Target, a Rap1a/Tai family immunity protein from Alphaproteobacteria: MKKLALMLALAGGPAAAQMITANELYDICAQTTDVEVAECYAYATGAHEAFSDAGRLGGLDKYCPPREASNAEIPRLFGQYLRQNQNTADWGASTVIYLALLDAYPCQ

Starting nanobody, numbered sequentially along the chain: QVQLQESGGGLVQPGGSLRLSCAASGDVFSILLVGWYRQSPGKQRELVATISDDGITHHVYSVKGRFTISRENAKNAWYLQMNSLKPEDTGVYYCHAFTKGLRESWGQGTQVTVSS

The predicted pose of the binder on its target:
């Protein structure tokens, strides 16, 4: 089963959320194969774009990245945040990415 | 698994220019992002500029328009062109690489001193 199928979930339980945890995303991002690097980038970039849209529409607190921010910054900030905040390892991966972005890019 | 070595630092007058170089060796094809950071005496290390493997650059506000990060693929080298230098640019400048596998590598730093 491919790693993307994990996110789309052949869901096991009736109550189970099919959410990848921060630890599970970290394990993907820690690999060096092209497929896993691409999956890591796609997840992190997708989460960032969704949270940017939600913040712009007033649904979440905003963060303020530089306009020219590289796609590589998102997984880097995620990894840094999780290493410094291991208590969040079992939280949803997208939540931890959001917290990493809030921490790295405060608005004035 | 990536090793970085900076060069090009030195003493320069205000308004002058320097070009820093960062040479990478080892698993250079794993590099996803290169950055220059600086550390002034008594302060924490701060970001100056980044360039990704697909060429997207970012410069912090205090250096935008004065500093330019660039890459020379044939030499596995990155540069920071620093123009219109000010005394507040004084510090140790570090090259940084973020690589596949969430790994990061730092160079040993090169001193930049802007002083009359």
């Amino acid at each position: 089963m491919k790693k993307l199928a994990l996110m789309l979930a052949l869901a096991g339980g009736p109550a189970a959320a099919q959410m990848i945890t921060a630890n599970e995303l970290y394990d993907i991002c820690a690999q060096t194969t092209d497929v896993e690097v691409a999956e890591c980038y796609a997840y992190a970039t997708g989460a960032h774009e969704a949270f940017s849209d939600a913040g712009r529409l007033g649904g979440l607190d905003k963060y303020c990245p530089p306009r020219e921010a590289s796609n590589a910054e998102i997984p880097r900030l995620f990894g840094q945040y999780l290493r410094q905040n291991q208590n969040t390892a079992d939280w949803g991966a997208s939540t931890v990415i959001y917290l990493a972005l809030l921490d790295a890019y405060p608005c004035q | 698994q990536v090793q970085l070595q900076e060069s090009g630092g030195g003493l320069v007058q205000p308004g002058g220019s320097l070009r820093l170089s960062c040479a990478a060796s080892g698993d250079v094809f794993s590099i996803l992002l290169v950055g220059w950071y600086r550390q002034s005496p008594g302060k924490q290390r701060e970001l100056v500029a980044t360039i990704s493997d697909d060429g997207i650059t970012h410069h912090v506000y205090s250096v935008k328009g004065r500093f330019t990060i660039s890459r020379e693929n044939a030499k596995n080298a990155w540069y920071l062109q620093m123009n219109s230098l000010k005394p507040e640019d004084t510090g140790v400048y570090y090259c940084h690489a973020f690589t596949k596998g969430l790994r990061e590598s730092w160079g040993q730093g090169t001193q930049v001193t802007v002083s009359s």

The site is largely helical. It combines the target's Tyr26, Cys29, Val37, Tyr41, Ala72 and Pro75 with charged Asp34, Glu73, Arg76 and Arg83, and a loop carrying Pro66 and Glu68. All structures are predictions, and each effect comes from comparing modelled interfaces rather than from measurement.

## L32M + L33K

With L32M + L33K, the modelled interface deteriorates sharply from the starting design. In the binder's CDR1, Leu32 originally rests against the target's Tyr41, and Leu33 against Ala72 and Glu73. The mutant cannot be placed reliably. Lysine might complement Glu73, but two long, flexible side chains may fit poorly here.

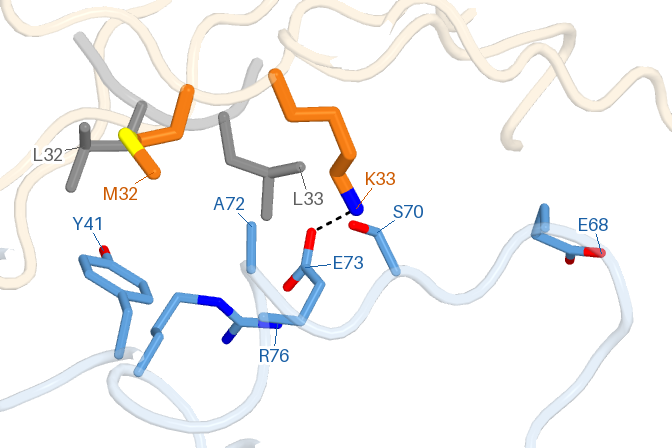
L32M + L33K near the target's Tyr41, Ala72 and Glu73, with old side chains gray, new ones orange and target residues blue. Dashes in these pictures mark polar contacts in a single prediction; the text follows the consensus of the predictions, so the two can differ.

## L33S + I56T

L33S + I56T brings a large deterioration, and the binder's position becomes uncertain. Serine offers little of the nonpolar surface that Leu33 lays against the target's Ala72 and Glu73. Ile56 in CDR2 only grazes the target's Glu68, so position 33 is the likelier cause.

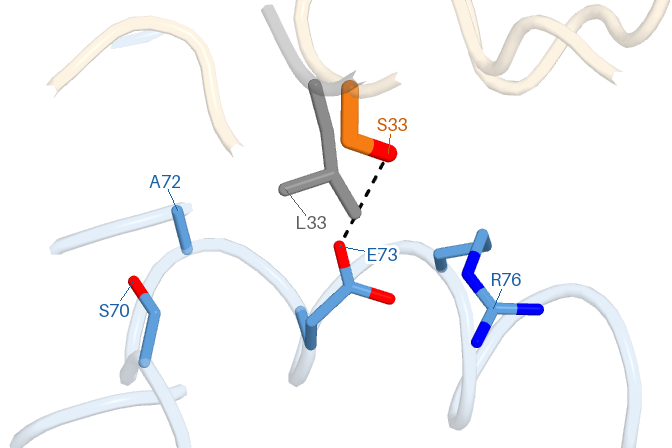
L33S beside the target's Ser70, Ala72, Glu73 and Arg76.

## H58F + L102F

For H58F + L102F, the modelled interface deteriorates greatly, leaving no dependable pose. The binder's His58 in CDR2 lies against the target's Pro66, while Leu102 in CDR3 nestles among Tyr26, Cys29 and Pro75. Phenylalanine keeps position 102 hydrophobic, but its rigid ring may not fit.

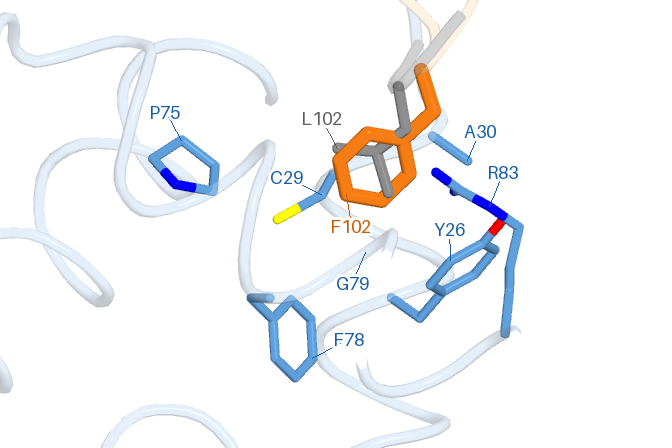
L102F among the target's Tyr26, Cys29 and Pro75.

## L102F + E104D

Pairing L102F + E104D also causes a steep deterioration and an unresolved pose. The binder's Glu104 in CDR3 leans on the target's Arg76 and forms a salt bridge with Arg83. Aspartate keeps the charge with less reach, though the ring at 102 could explain the result alone.

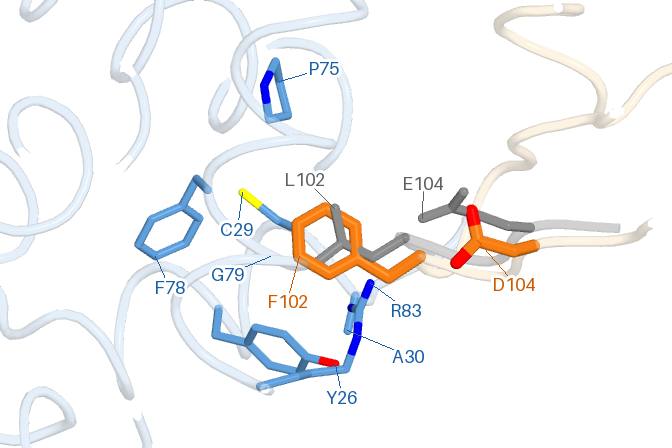
L102F + E104D with the target's Tyr26, Cys29, Pro75 and Arg83.

## G101R + E104Y

Under G101R + E104Y, the modelled interface deteriorates severely and no placement is trustworthy. The binder's Gly101 skims the target from Cys29 to Thr32, where arginine may lack room. Tyrosine at 104 removes the charge that pairs with the target's Arg83.

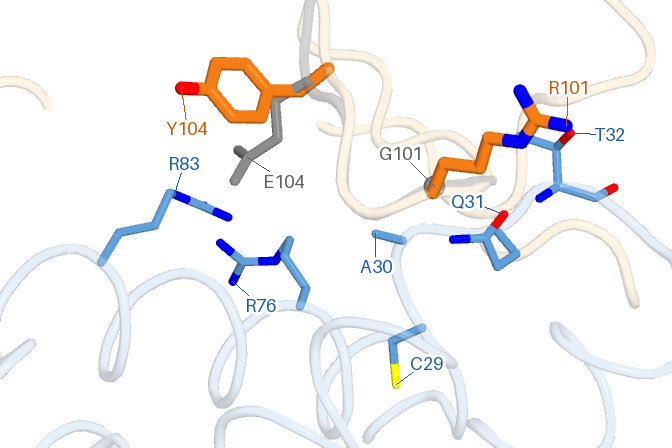
G101R + E104Y laid onto the earlier pose, near the target's Cys29 to Thr32, Arg76 and Arg83.

## L33K + T50S

L33K + T50S makes the modelled interface deteriorate heavily, with no settled arrangement. The binder's Thr50 in CDR2 only brushes the target's Glu73, and serine is a small change. Lys33, now seen with a second partner, is the stronger suspect despite the nearby negative charge.

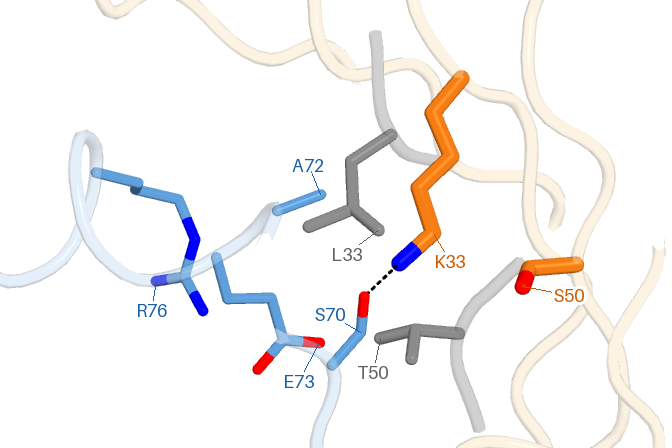
L33K + T50S near the target's Ala72, Glu73 and Arg76.

## L33Y + T57P

The modelled interface deteriorates with L33Y + T57P, plainly but less drastically. Tyr33 retains leucine's contacts with the target's Ala72 and Glu73 and hydrogen-bonds to Arg76, as the binder's Tyr37 now does too. Pro57 loses threonine's faint contact with the target's Glu68. These contacts do not explain the decline; proline may strain CDR2, or the ring may fit less well.

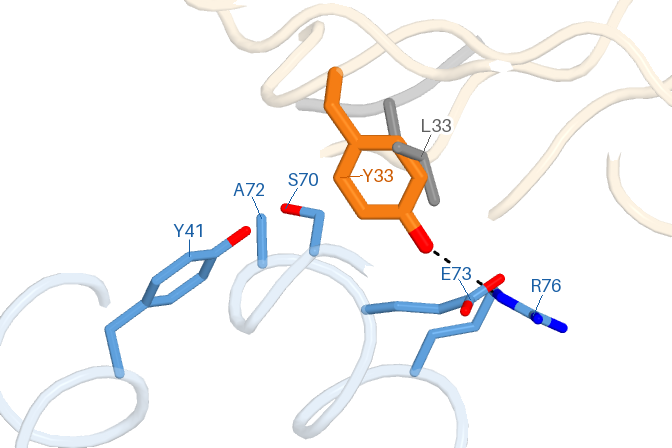
L33Y beside the target's Ala72, Glu73 and Arg76.

## L33H + L102I

A large deterioration follows L33H + L102I, and the pose is unreliable. Histidine brings a polar ring to the target's Ala72 and Glu73. Isoleucine matches leucine in size but branches nearer the backbone, which may spoil the fit against the target's Tyr26, Cys29 and Pro75.

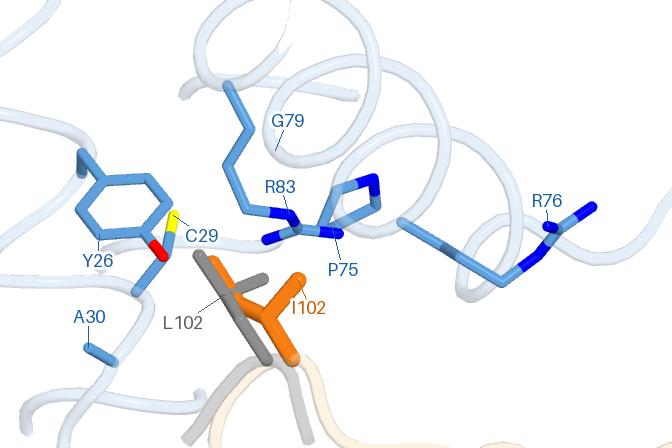
L102I among the target's Tyr26, Cys29 and Pro75.

## F98H + L102N

With F98H + L102N, the modelled interface deteriorates drastically and the binder finds no clear position. Its Phe98 in CDR3 lies against the target's Arg76, a pairing that suits an aromatic face. Both replacements are more polar, and asparagine probably suits the nonpolar patch around the target's Pro75 poorly.

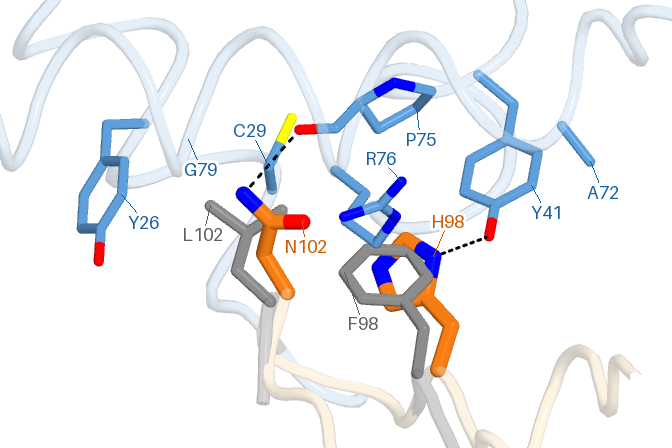
F98H + L102N near the target's Tyr26, Cys29, Pro75 and Arg76.

## K100R + L102N

K100R + L102N produces another major deterioration, without a credible pose. The binder's Lys100 runs along the target's Thr32 and Val37 and forms a salt bridge with Asp34. Arginine preserves that charge, so the recurring Asn102 seems the likelier problem.

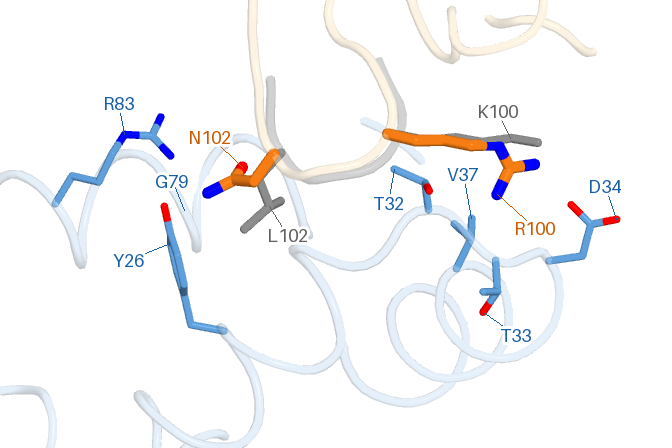
K100R + L102N laid onto the earlier pose, near the target's Tyr26, Thr32, Asp34 and Val37.

## F98W + E104Y

For F98W + E104Y, the deterioration is again large and the placement uncertain. Both binder positions adjoin the target's Arg76, where two bulkier rings may cause crowding. Tyr104 also cannot replace glutamate's salt bridge to the target's Arg83.

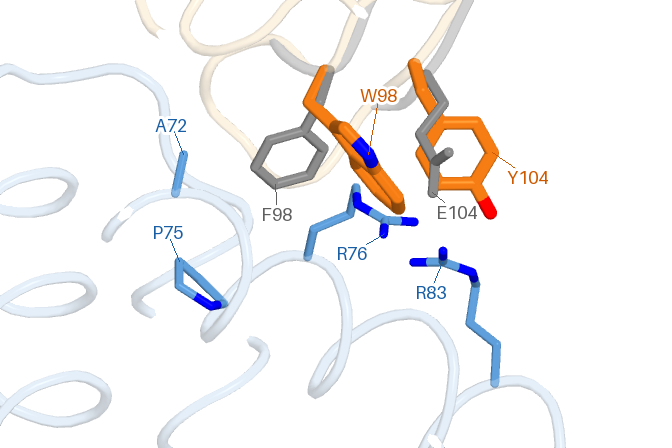
F98W + E104Y laid onto the earlier pose, beside the target's Pro75, Arg76 and Arg83.

## L32V + T99S

With L32V + T99S, the modelled interface improves, and this mutant becomes the running best. Val32 only grazes the target's Tyr41 and Ala72, where leucine sat firmly against Tyr41. Neither threonine nor serine at 99 makes lasting contact. The binder's Lys100 loses the target's Thr32 and its salt bridge to Asp34, and Glu104 loses Arg76. The contacts do not account for the gain; smaller side chains may let the loops settle differently.

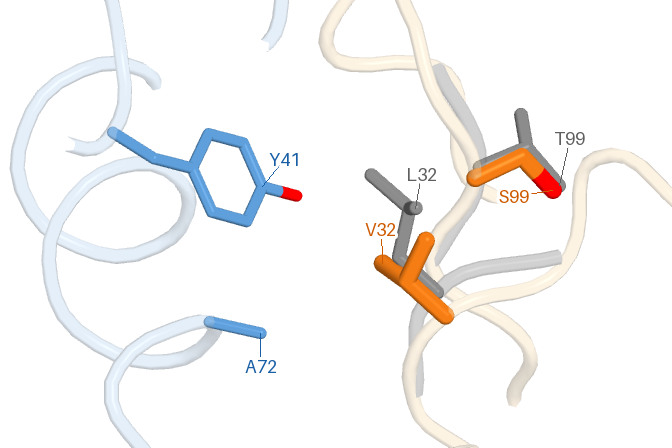
L32V + T99S near the target's Tyr41 and Ala72.

## S52R + L102F

Added to the new running best, S52R + L102F makes the modelled interface deteriorate sharply, leaving the pose unresolved. The binder's Ser52 in CDR2 lightly touches the target's Ser70, and arginine is much larger. Phe102 again accompanies a large loss, suggesting a poor fit against the target's Tyr26, Cys29 and Pro75.

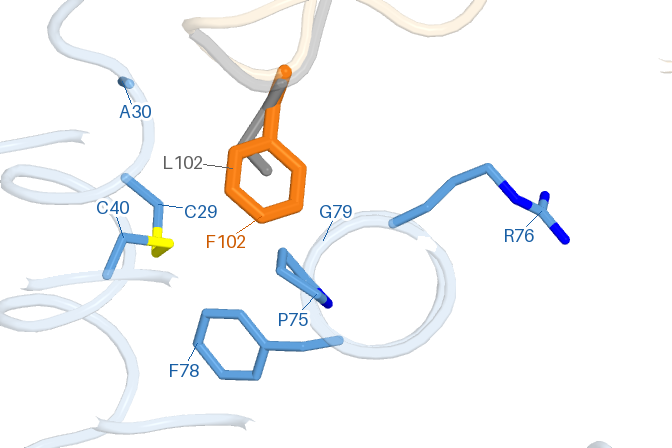
L102F laid onto the earlier pose, near the target's Cys29, Pro75 and Phe78.

## F98M + G101R

F98M + G101R leads to a steep deterioration, with no reliable placement. In the running best, Phe98 covers the target's Pro75 and Arg76, and methionine lacks its flat face. Arg101 may again crowd the target between Cys29 and Thr32.

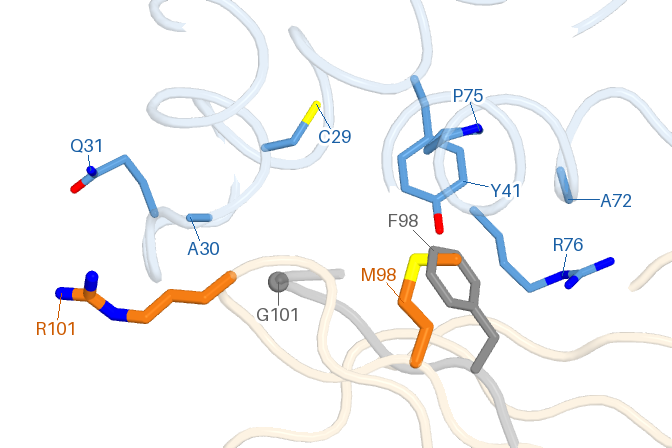
F98M + G101R near the target's Cys29, Ala30, Gln31, Pro75 and Arg76.

## V32A + L102I

The modelled interface deteriorates greatly with V32A + L102I, and the pose is again in doubt. Alanine trims a side chain that only brushes the target's Tyr41 and Ala72. Ile102 alters closer contacts with Tyr26, Cys29 and Pro75, making it the likelier cause.

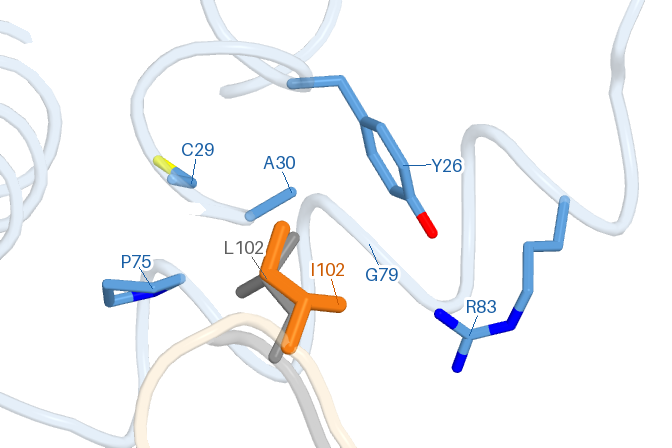
L102I beside the target's Tyr26, Cys29 and Pro75.

## T50L + H58R

With T50L + H58R, the modelled interface improves, and both mutations join the running best. Leu50 presses against the target's Glu73, which threonine hardly reached. Arg58 keeps histidine's contact with the target's Pro66, extends along Glu68 and Ala69, and forms a salt bridge with Glu73. Fuller packing and complementary charge probably help, though the two contributions cannot be separated.

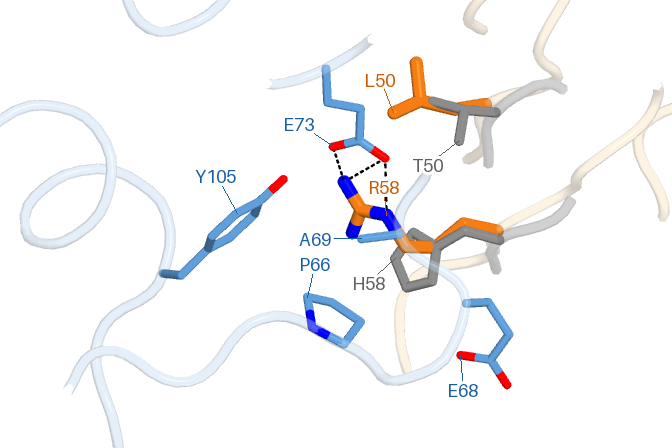
T50L + H58R with the target's Pro66, Glu68, Ala69 and Glu73.

## What the predictions favor

The best design overall carries L32V + T50L + H58R + T99S. Its modelled interface is confidently placed and greatly improved over the start.

Final sequence: QVQLQESGGGLVQPGGSLRLSCAASGDVFSIVLVGWYRQSPGKQRELVALISDDGITRHVYSVKGRFTISRENAKNAWYLQMNSLKPEDTGVYYCHAFSKGLRESWGQGTQVTVSS

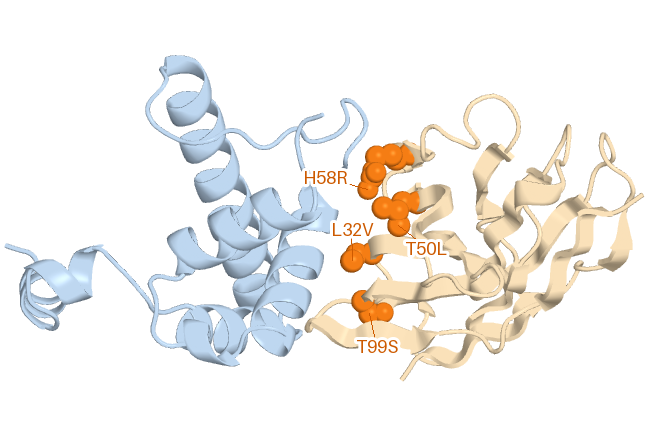
The final complex, with the target pale blue, the binder pale orange and side chains that differ from the start as orange spheres.

Since every mutant carries two mutations, preferences at single positions remain inferences. In CDR3, the predictions favor leucine at 102 against the target's Tyr26, Cys29 and Pro75, phenylalanine at 98 over Pro75 and Arg76, and glycine at 101. Glu104 supplies a negative charge for the target's Arg83. Lys100 rests on the target's Val37, while its salt bridge to Asp34 appears dispensable.

Around the target's Glu73, they favor leucines at binder positions 33 and 50 and a long, positive arginine at 58. The binder's Ile56 covers the target's Ser70, and framework Lys64 pairs with Glu68. Valine at 32 and serine at 99 are favored together, for reasons that remain unclear.

The predictions argue most consistently against replacing the binder's Leu102, even with hydrophobic isoleucine or phenylalanine, or its Leu33 with polar, charged or aromatic residues. They also discourage replacing Phe98, putting arginine at 101, and shortening or neutralizing Glu104.